Interviewer: What chemical problem does this site pose for a binder?

Designer: The target, a nuclear transport factor 2 family protein from Actinomadura, presents hydrophobic side chains and exposed loop backbone beside charged groups. A minibinder has to cover the greasy parts without stranding the polar ones. All structures and binding effects here come from computation, not experimental measurement.

Interviewer: The target sequence is: MTRASLVAQRHLALFNECVSNGDFSALLAEFAPDAVVKFENVPGAGTLEFRGLQAIIAAYERQPPDDQIDVTTEAFEDGESIVVPFAWRADGSKGVMRLTYADGRLAQMVVTFG

The starting binder is: MTIEELKEKLIKEFKENYGFKTTKIEFEGNTVISYEDNKVRYLPAKLFMTKEEREIAKEYLKKQQ

A model of the two together, with the target as the first chain:
Amino acid sequence: MTRASLVAQRHLALFNECVSNGDFSALLAEFAPDAVVKFENVPGAGTLEFRGLQAIIAAYERQPPDDQIDVTTEAFEDGESIVVPFAWRADGSKGVMRLTYADGRLAQMVVTFG
Amino acid sequence: MTIEELKEKLIKEFKENYGFKTTKIEFEGNTVISYEDNKVRYLPAKLFMTKEEREIAKEYLKKQQ
């Protein structure tokens, strides 16, 4: 199993467990204090960006994810990032997640819709 | 929560959280519609409303048919 697949599997398992619990503390603990989360190609909104851990926590508190995700194609490395094609379980809609780690912490997460 | 209370809450949250210029909210299927001055946004409800809020909107839409 590649490093990218292991990273993707770990992240999705953590995310899906947080959805099951209704508690995102474990996922939020993965982020660096100056992390950035971006959502791209959001229908009707374009790009949404949350800079810094406090903004990220607030975003998850306001809109806690309530659906789980699965990898659709094997994750791969692209430079410093892990690229994870995925689908939402409830309706099969697709996305791509790009994870960038620094010092063992999640420094950037970009989720592209579509 | 009433449908009017939900619309008011979403107007406030959309302005504060996303910087939208929302003045009116409506619902259609799985979409929340943000009316702004000269712009309308058709937003996926699963990304912009909690599960509870989506159920409130769903019940409201059922009563309108």

Each mutant is compared with the incumbent, the best design so far. What do F48L and K51R do?

Designer: The binder's loop residue F48 packs against target V42 and L48, and its backbone hydrogen-bonds to target Q63. K51, in helix 2, grazes target D66. The mutant comes out far behind in the prediction, with no reliable pose. Leucine may underfill the ring's space, though K51R could contribute.

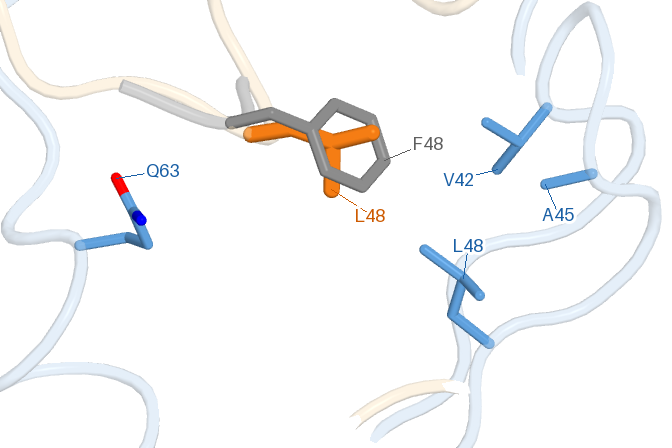
F48L near target V42, A45, L48 and Q63, with the old side chain gray, the new one orange and target residues blue. In every panel, a dashed line is a polar contact in that particular model; the discussion ignores those that don't recur across predictions.

Interviewer: What about E13S with E59K?

Designer: Neither glutamate, in helices 1 and 2 respectively, holds a steady target contact. This mutant is superior by the score and becomes the incumbent. S13 just brushes target R62 and K59 makes no lasting contact, so the contacts hardly explain the gain.

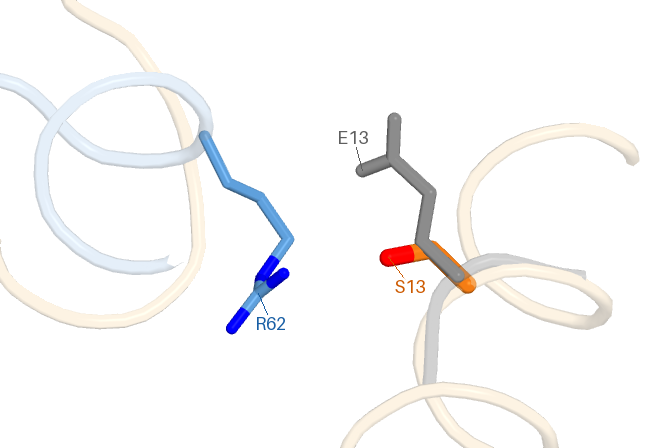
E13S beside target R62.

Interviewer: And N17Y with K46R?

Designer: N17, in helix 1, hydrogen-bonds to and rests on target R62. Loop residue K46 forms a salt bridge with target D67 and packs against it and W88. The pair is predicted to strengthen binding and is carried forward. Y17 covers target A58 and R62, while R46 bridges to target D66, lies on D67 and bonds to Q63 through its backbone. Binder S13 now hydrogen-bonds to R62 and Y18 reaches target F50, though F48 loses its Q63 bond. Broader packing and a rearranged charge pair could both help.

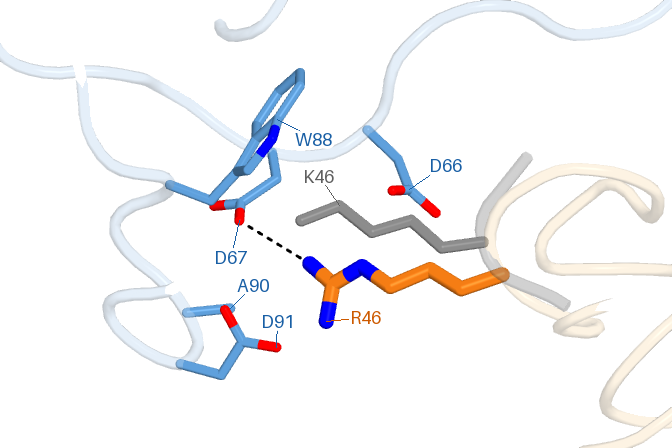
K46R among target D66, D67, W88, A90 and D91.

Interviewer: How do R41T and T50N fare?

Designer: R41, on strand 3, hydrogen-bonds to the backbone of target G44; loop residue T50 skims target R62, Q63 and P64. The result is far inferior by the score. N50 gains a backbone bond to Q63, but T41 merely packs on G44, and binder S13 loses its bond to R62. Threonine is probably too short to replace arginine as a donor.

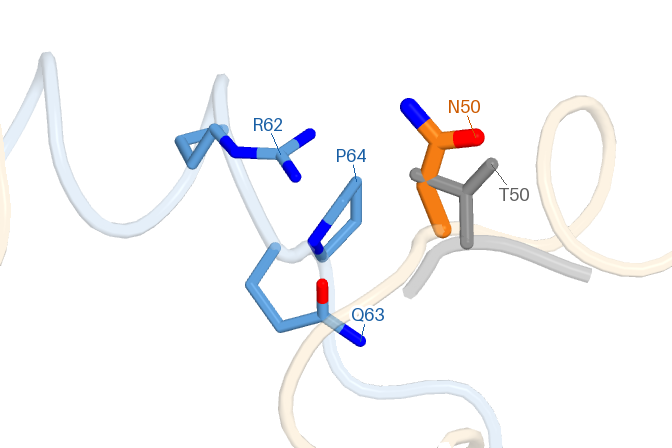
T50N near target R62, Q63 and P64.

Interviewer: Suppose the substitutions are S13E, Y17N and F20W.

Designer: S13 bonds to target R62, Y17 covers target A58 and R62, and loop residue F20 lies on target A45 and L48. Predicted binding weakens greatly. E13 has no steady contact, N17 scarcely reaches R62, and W20 keeps only A45. Binder Y18 also leaves target F50, so the cost may be spread across this face.

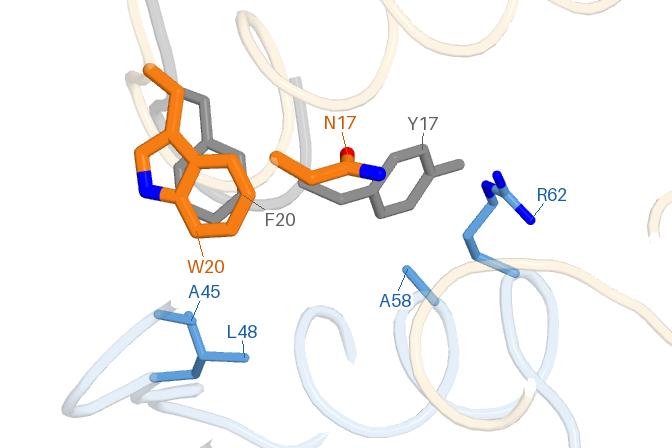
Y17N and F20W with target A45, L48, A58 and R62.

Interviewer: What happens with Y17W, M49K and T50S?

Designer: Y17 sits on target A58 and R62, loop residue M49 bonds through its backbone to target Q63, and T50 lightly touches that stretch. The mutant falls far behind in the prediction and has no dependable pose. A bulkier ring or a new charge near R62 might interfere, but neither is isolated.

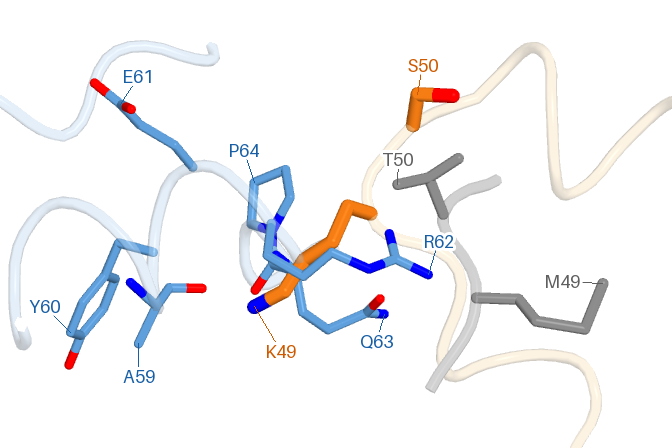
M49K and T50S, overlaid on the earlier pose, near target R62, Q63 and P64.

Interviewer: And F20D with M49L?

Designer: F20 packs against target A45 and L48, and M49 makes its backbone bond to target Q63. By the score, this is much inferior. L49 preserves the bond, but D20 has no steady contact, and binder S13 and Y17 stop packing on target R62. A short carboxylate is presumably poor cover for a hydrophobic patch.

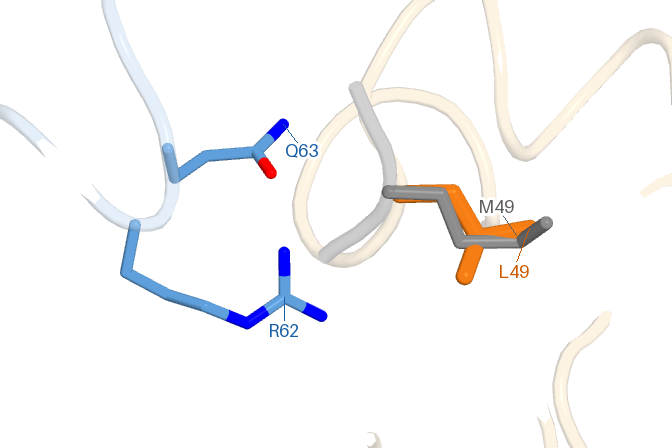
M49L beside target R62 and Q63.

Interviewer: What does the model make of Y18Q and F48E?

Designer: Y18, in helix 1, contacts target L48 and F50. Binder F48 lies against target V42, A45 and L48, its backbone bonded to target R62. The substitutions are predicted to weaken binding sharply, leaving no credible pose. Replacing both rings with polar groups probably strips the hydrophobic patch of its partners.

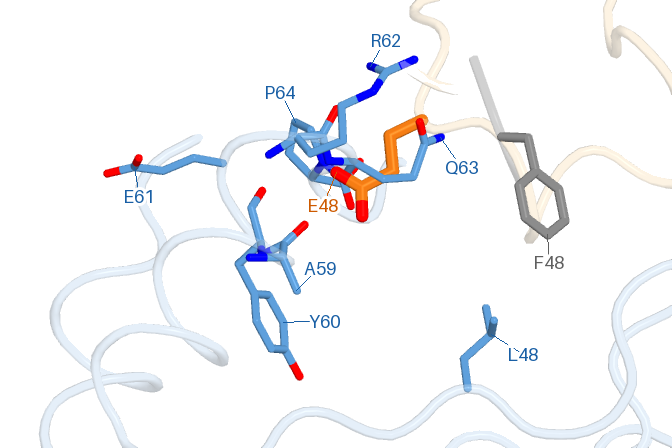
F48E, overlaid on the earlier pose, near target L48, R62 and Q63.

Interviewer: How about S13V and R54L?

Designer: S13 hydrogen-bonds to target R62, and R54, in helix 2, forms a salt bridge with target D66. This pair comes out well behind in the prediction. V13 only packs on R62, L54 has no stable contact, and binder L47 leaves target F113. Hydrocarbon side chains cannot replace either polar interaction, which likely explains the drop.

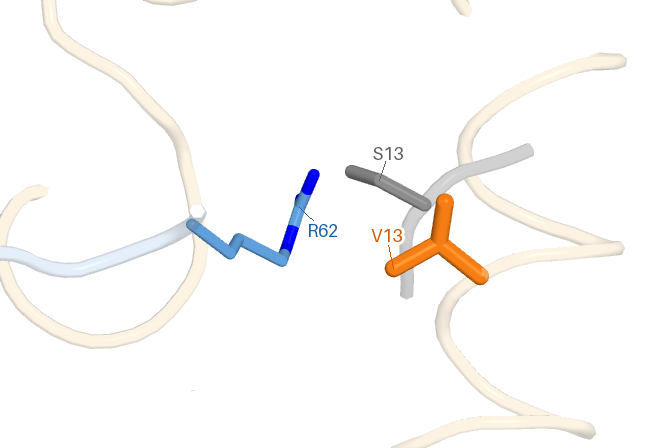
S13V beside target R62.

Interviewer: Take F14L with Y17N.

Designer: F14, in helix 1, barely reaches target R62, while Y17 spans target A58 and R62. The score puts the mutant far below the incumbent. L14 makes no steady contact, N17 retains only R62, and binder S13 disengages from that arginine. Both mutants that restore N17 suffer, suggesting the ring matters, although each has other substitutions.

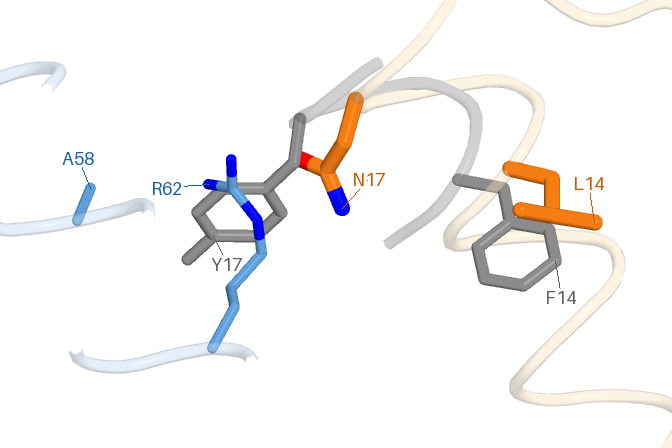
Y17N and F14L near target A58 and R62.

Interviewer: What follows from F48Y and K51M?

Designer: Binder F48 nestles against target V42, A45 and L48, and K51 grazes target D66. Modelled binding is much weaker. Y48 hydrogen-bonds to the backbone of target P43 and packs on P43 and A45, abandoning V42 and L48. Binder F20 also loses target L48, and M51 has no steady contact. The hydroxyl may draw the ring off its hydrophobic seat, though position 51 changes too.

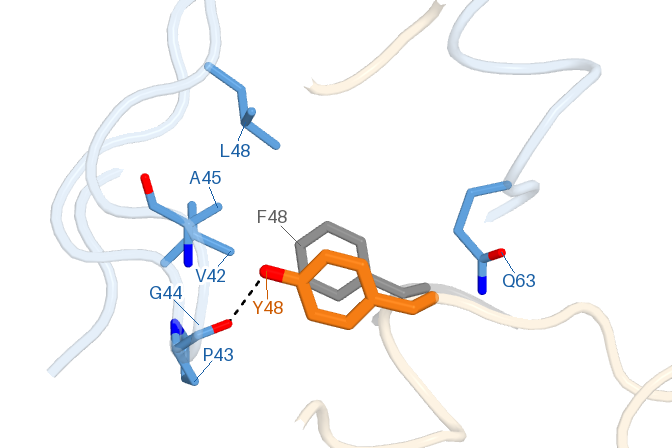
F48Y among target V42, P43, G44, A45, L48 and Q63.

Interviewer: And F14Y with L43I?

Designer: F14 brushes target R62; L43, on strand 3, rests on target G44 and A45. The mutant is far inferior by the score, with no trustworthy pose. Isoleucine branches closer to the backbone and might fit that loop badly, but the added hydroxyl could also matter.

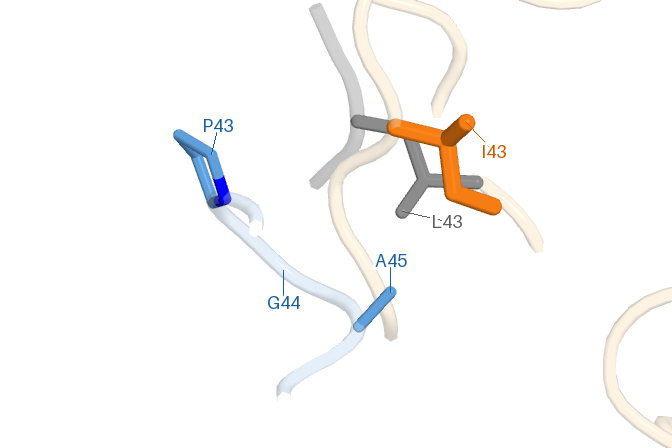
L43I, overlaid on the earlier pose, near target P43, G44 and A45.

Interviewer: What about R41G and E53Q?

Designer: R41 bonds to the backbone of target G44, and E53, in helix 2, pairs with target R62. The prediction leaves this mutant far behind, without a settled pose. It removes a donor and a complementary charge, and glycine may also loosen the strand.

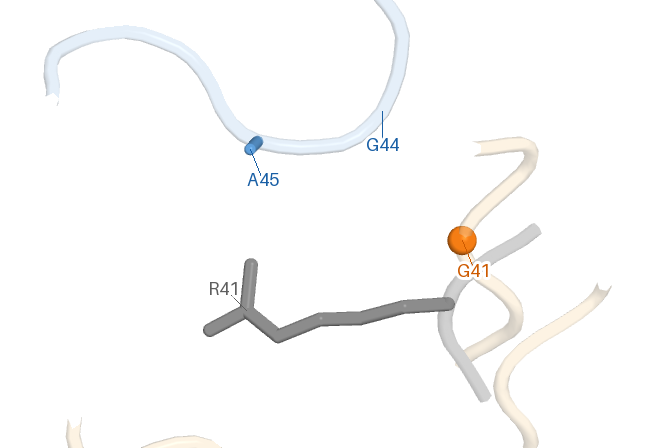
R41G beside target G44 and A45.

Interviewer: How do R46Q and R54G compare?

Designer: Both arginines form salt bridges with target D66, and R46 also lies on target D67. The substitutions are predicted to weaken binding. Q46 keeps only the backbone bond to target Q63, and G54 has no steady contact. The acidic loop probably misses its positive partners.

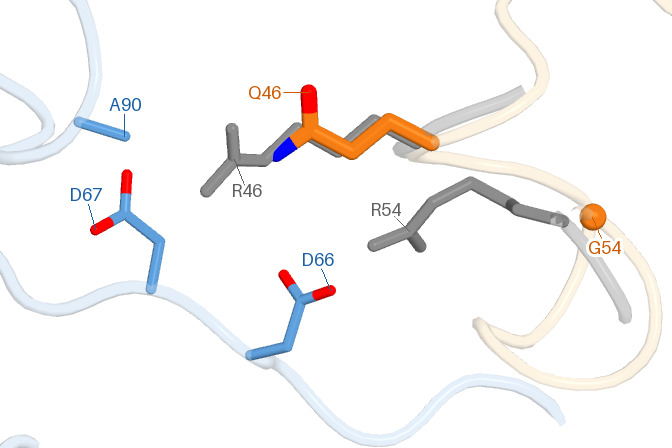
R46Q and R54G near target D66, D67 and A90.

Interviewer: Consider S13D, F14Y and T23K.

Designer: S13 hydrogen-bonds to target R62, F14 skims it, and T23, on strand 1, has no steady contact. The mutant comes out ahead in the prediction, and all its substitutions are kept. D13 forms a salt bridge with R62 and binder Y18 now packs on that arginine, although binder K9 brings a like charge close. Y14 and K23 make no lasting contact. Aspartate is the likeliest contributor, perhaps placing its charge where the longer glutamate does not. Tolerance of Y14 here also casts suspicion on L43I earlier.

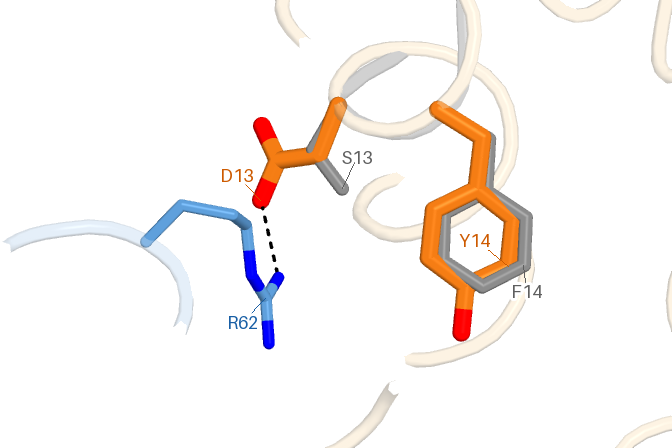
S13D and F14Y near target R62.

Interviewer: What do D13Q and E53Q do?

Designer: Both acids form salt bridges with target R62. Neutralizing them is inferior by the score. Neither glutamine holds a contact, binder Y17 leaves target A58, and Y18 leaves R62. The charges plausibly hold that arginine where the rings can pack around it.

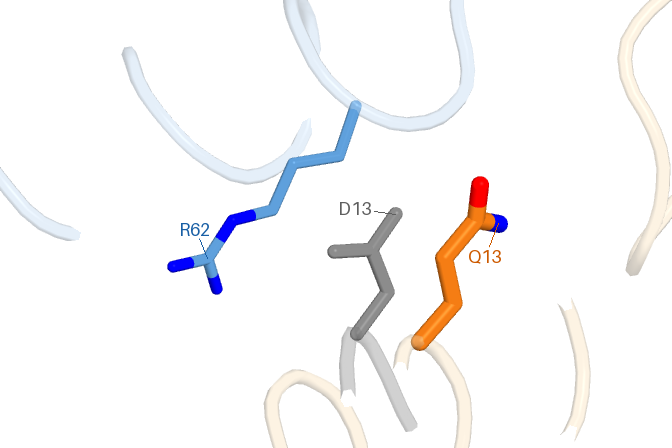
D13Q beside target R62.

Interviewer: And Y18M, L43S and R54H?

Designer: Y18 contacts target L48, F50 and R62, L43 rests on target G44, and R54 pairs with target D66. Binding is predicted to weaken greatly, and no convincing pose emerges. Aromatic surface, loop packing and charge all diminish together, so the blame cannot be divided.

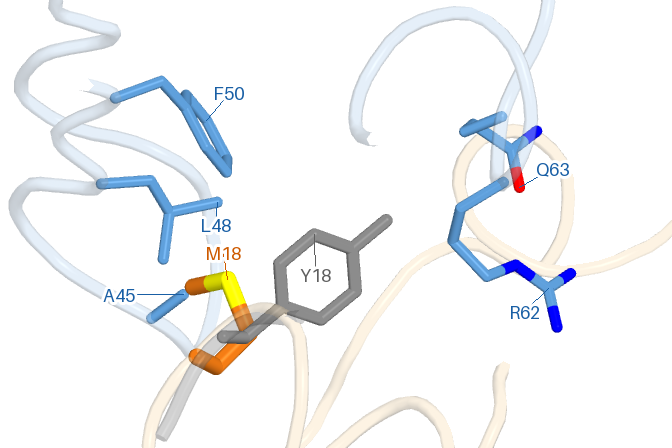
Y18M, overlaid on the earlier pose, near target A45, L48, F50, R62 and Q63.

Interviewer: What about R46Y with R54K?

Designer: R46 engages target D66 by both salt bridge and a hydrogen bond to its backbone, and packs on target D67. R54 also pairs with D66. The mutant lands behind the incumbent in the prediction. K54 preserves its bridge, whereas Y46 keeps only the backbone bond to target Q63, so losing R46 seems the likelier cost.

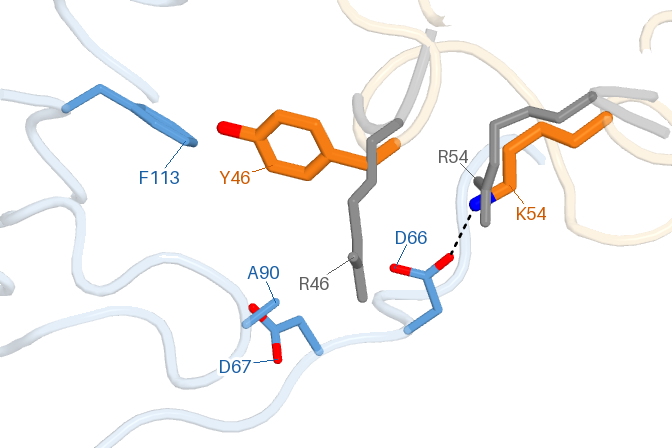
R46Y and R54K near target D66, D67, A90 and F113.

Interviewer: Which design is best overall?

Designer: The one carrying E13D, F14Y, N17Y, T23K, K46R and E59K relative to the start. It is far superior by the score, with a confidently predicted interface.

Its sequence is: MTIEELKEKLIKDYKEYYGFKTKKIEFEGNTVISYEDNKVRYLPARLFMTKEEREIAKKYLKKQQ

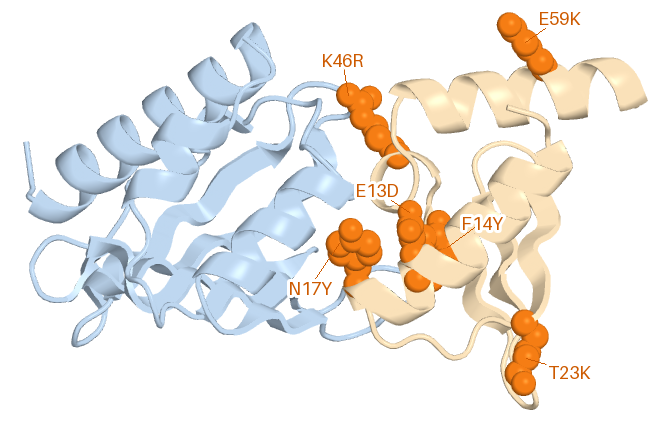
The final complex, with the target pale blue, the binder pale orange and side chains differing from the start as orange spheres.

Interviewer: So what does this target want from a binder?

Designer: The predictions favor aromatic cover for its hydrophobic patch: binder Y18 on target L48 and F50, F20 on A45 and L48, and F48 on V42, A45 and L48. Around target R62 they favor acids at binder positions 13 and 53, with tyrosine at 17 also reaching target A58. Target D66 suits positive partners, arginine at 46 and a basic residue at 54.

Along the target's P43–G44 loop, the favored binder keeps R41 as a long hydrogen-bond donor, with L43, P44 and L47 for packing. L47 also reaches target F113, and the backbones at binder positions 46 and 49 bond to target Q63.

Since substitutions come in groups, individual effects remain inferences. Still, the predictions argue against shrinking the rings or making them more polar at 18, 20 and 48, assuming larger rings fit better, shortening R41, or removing the charges facing target R62 and D66.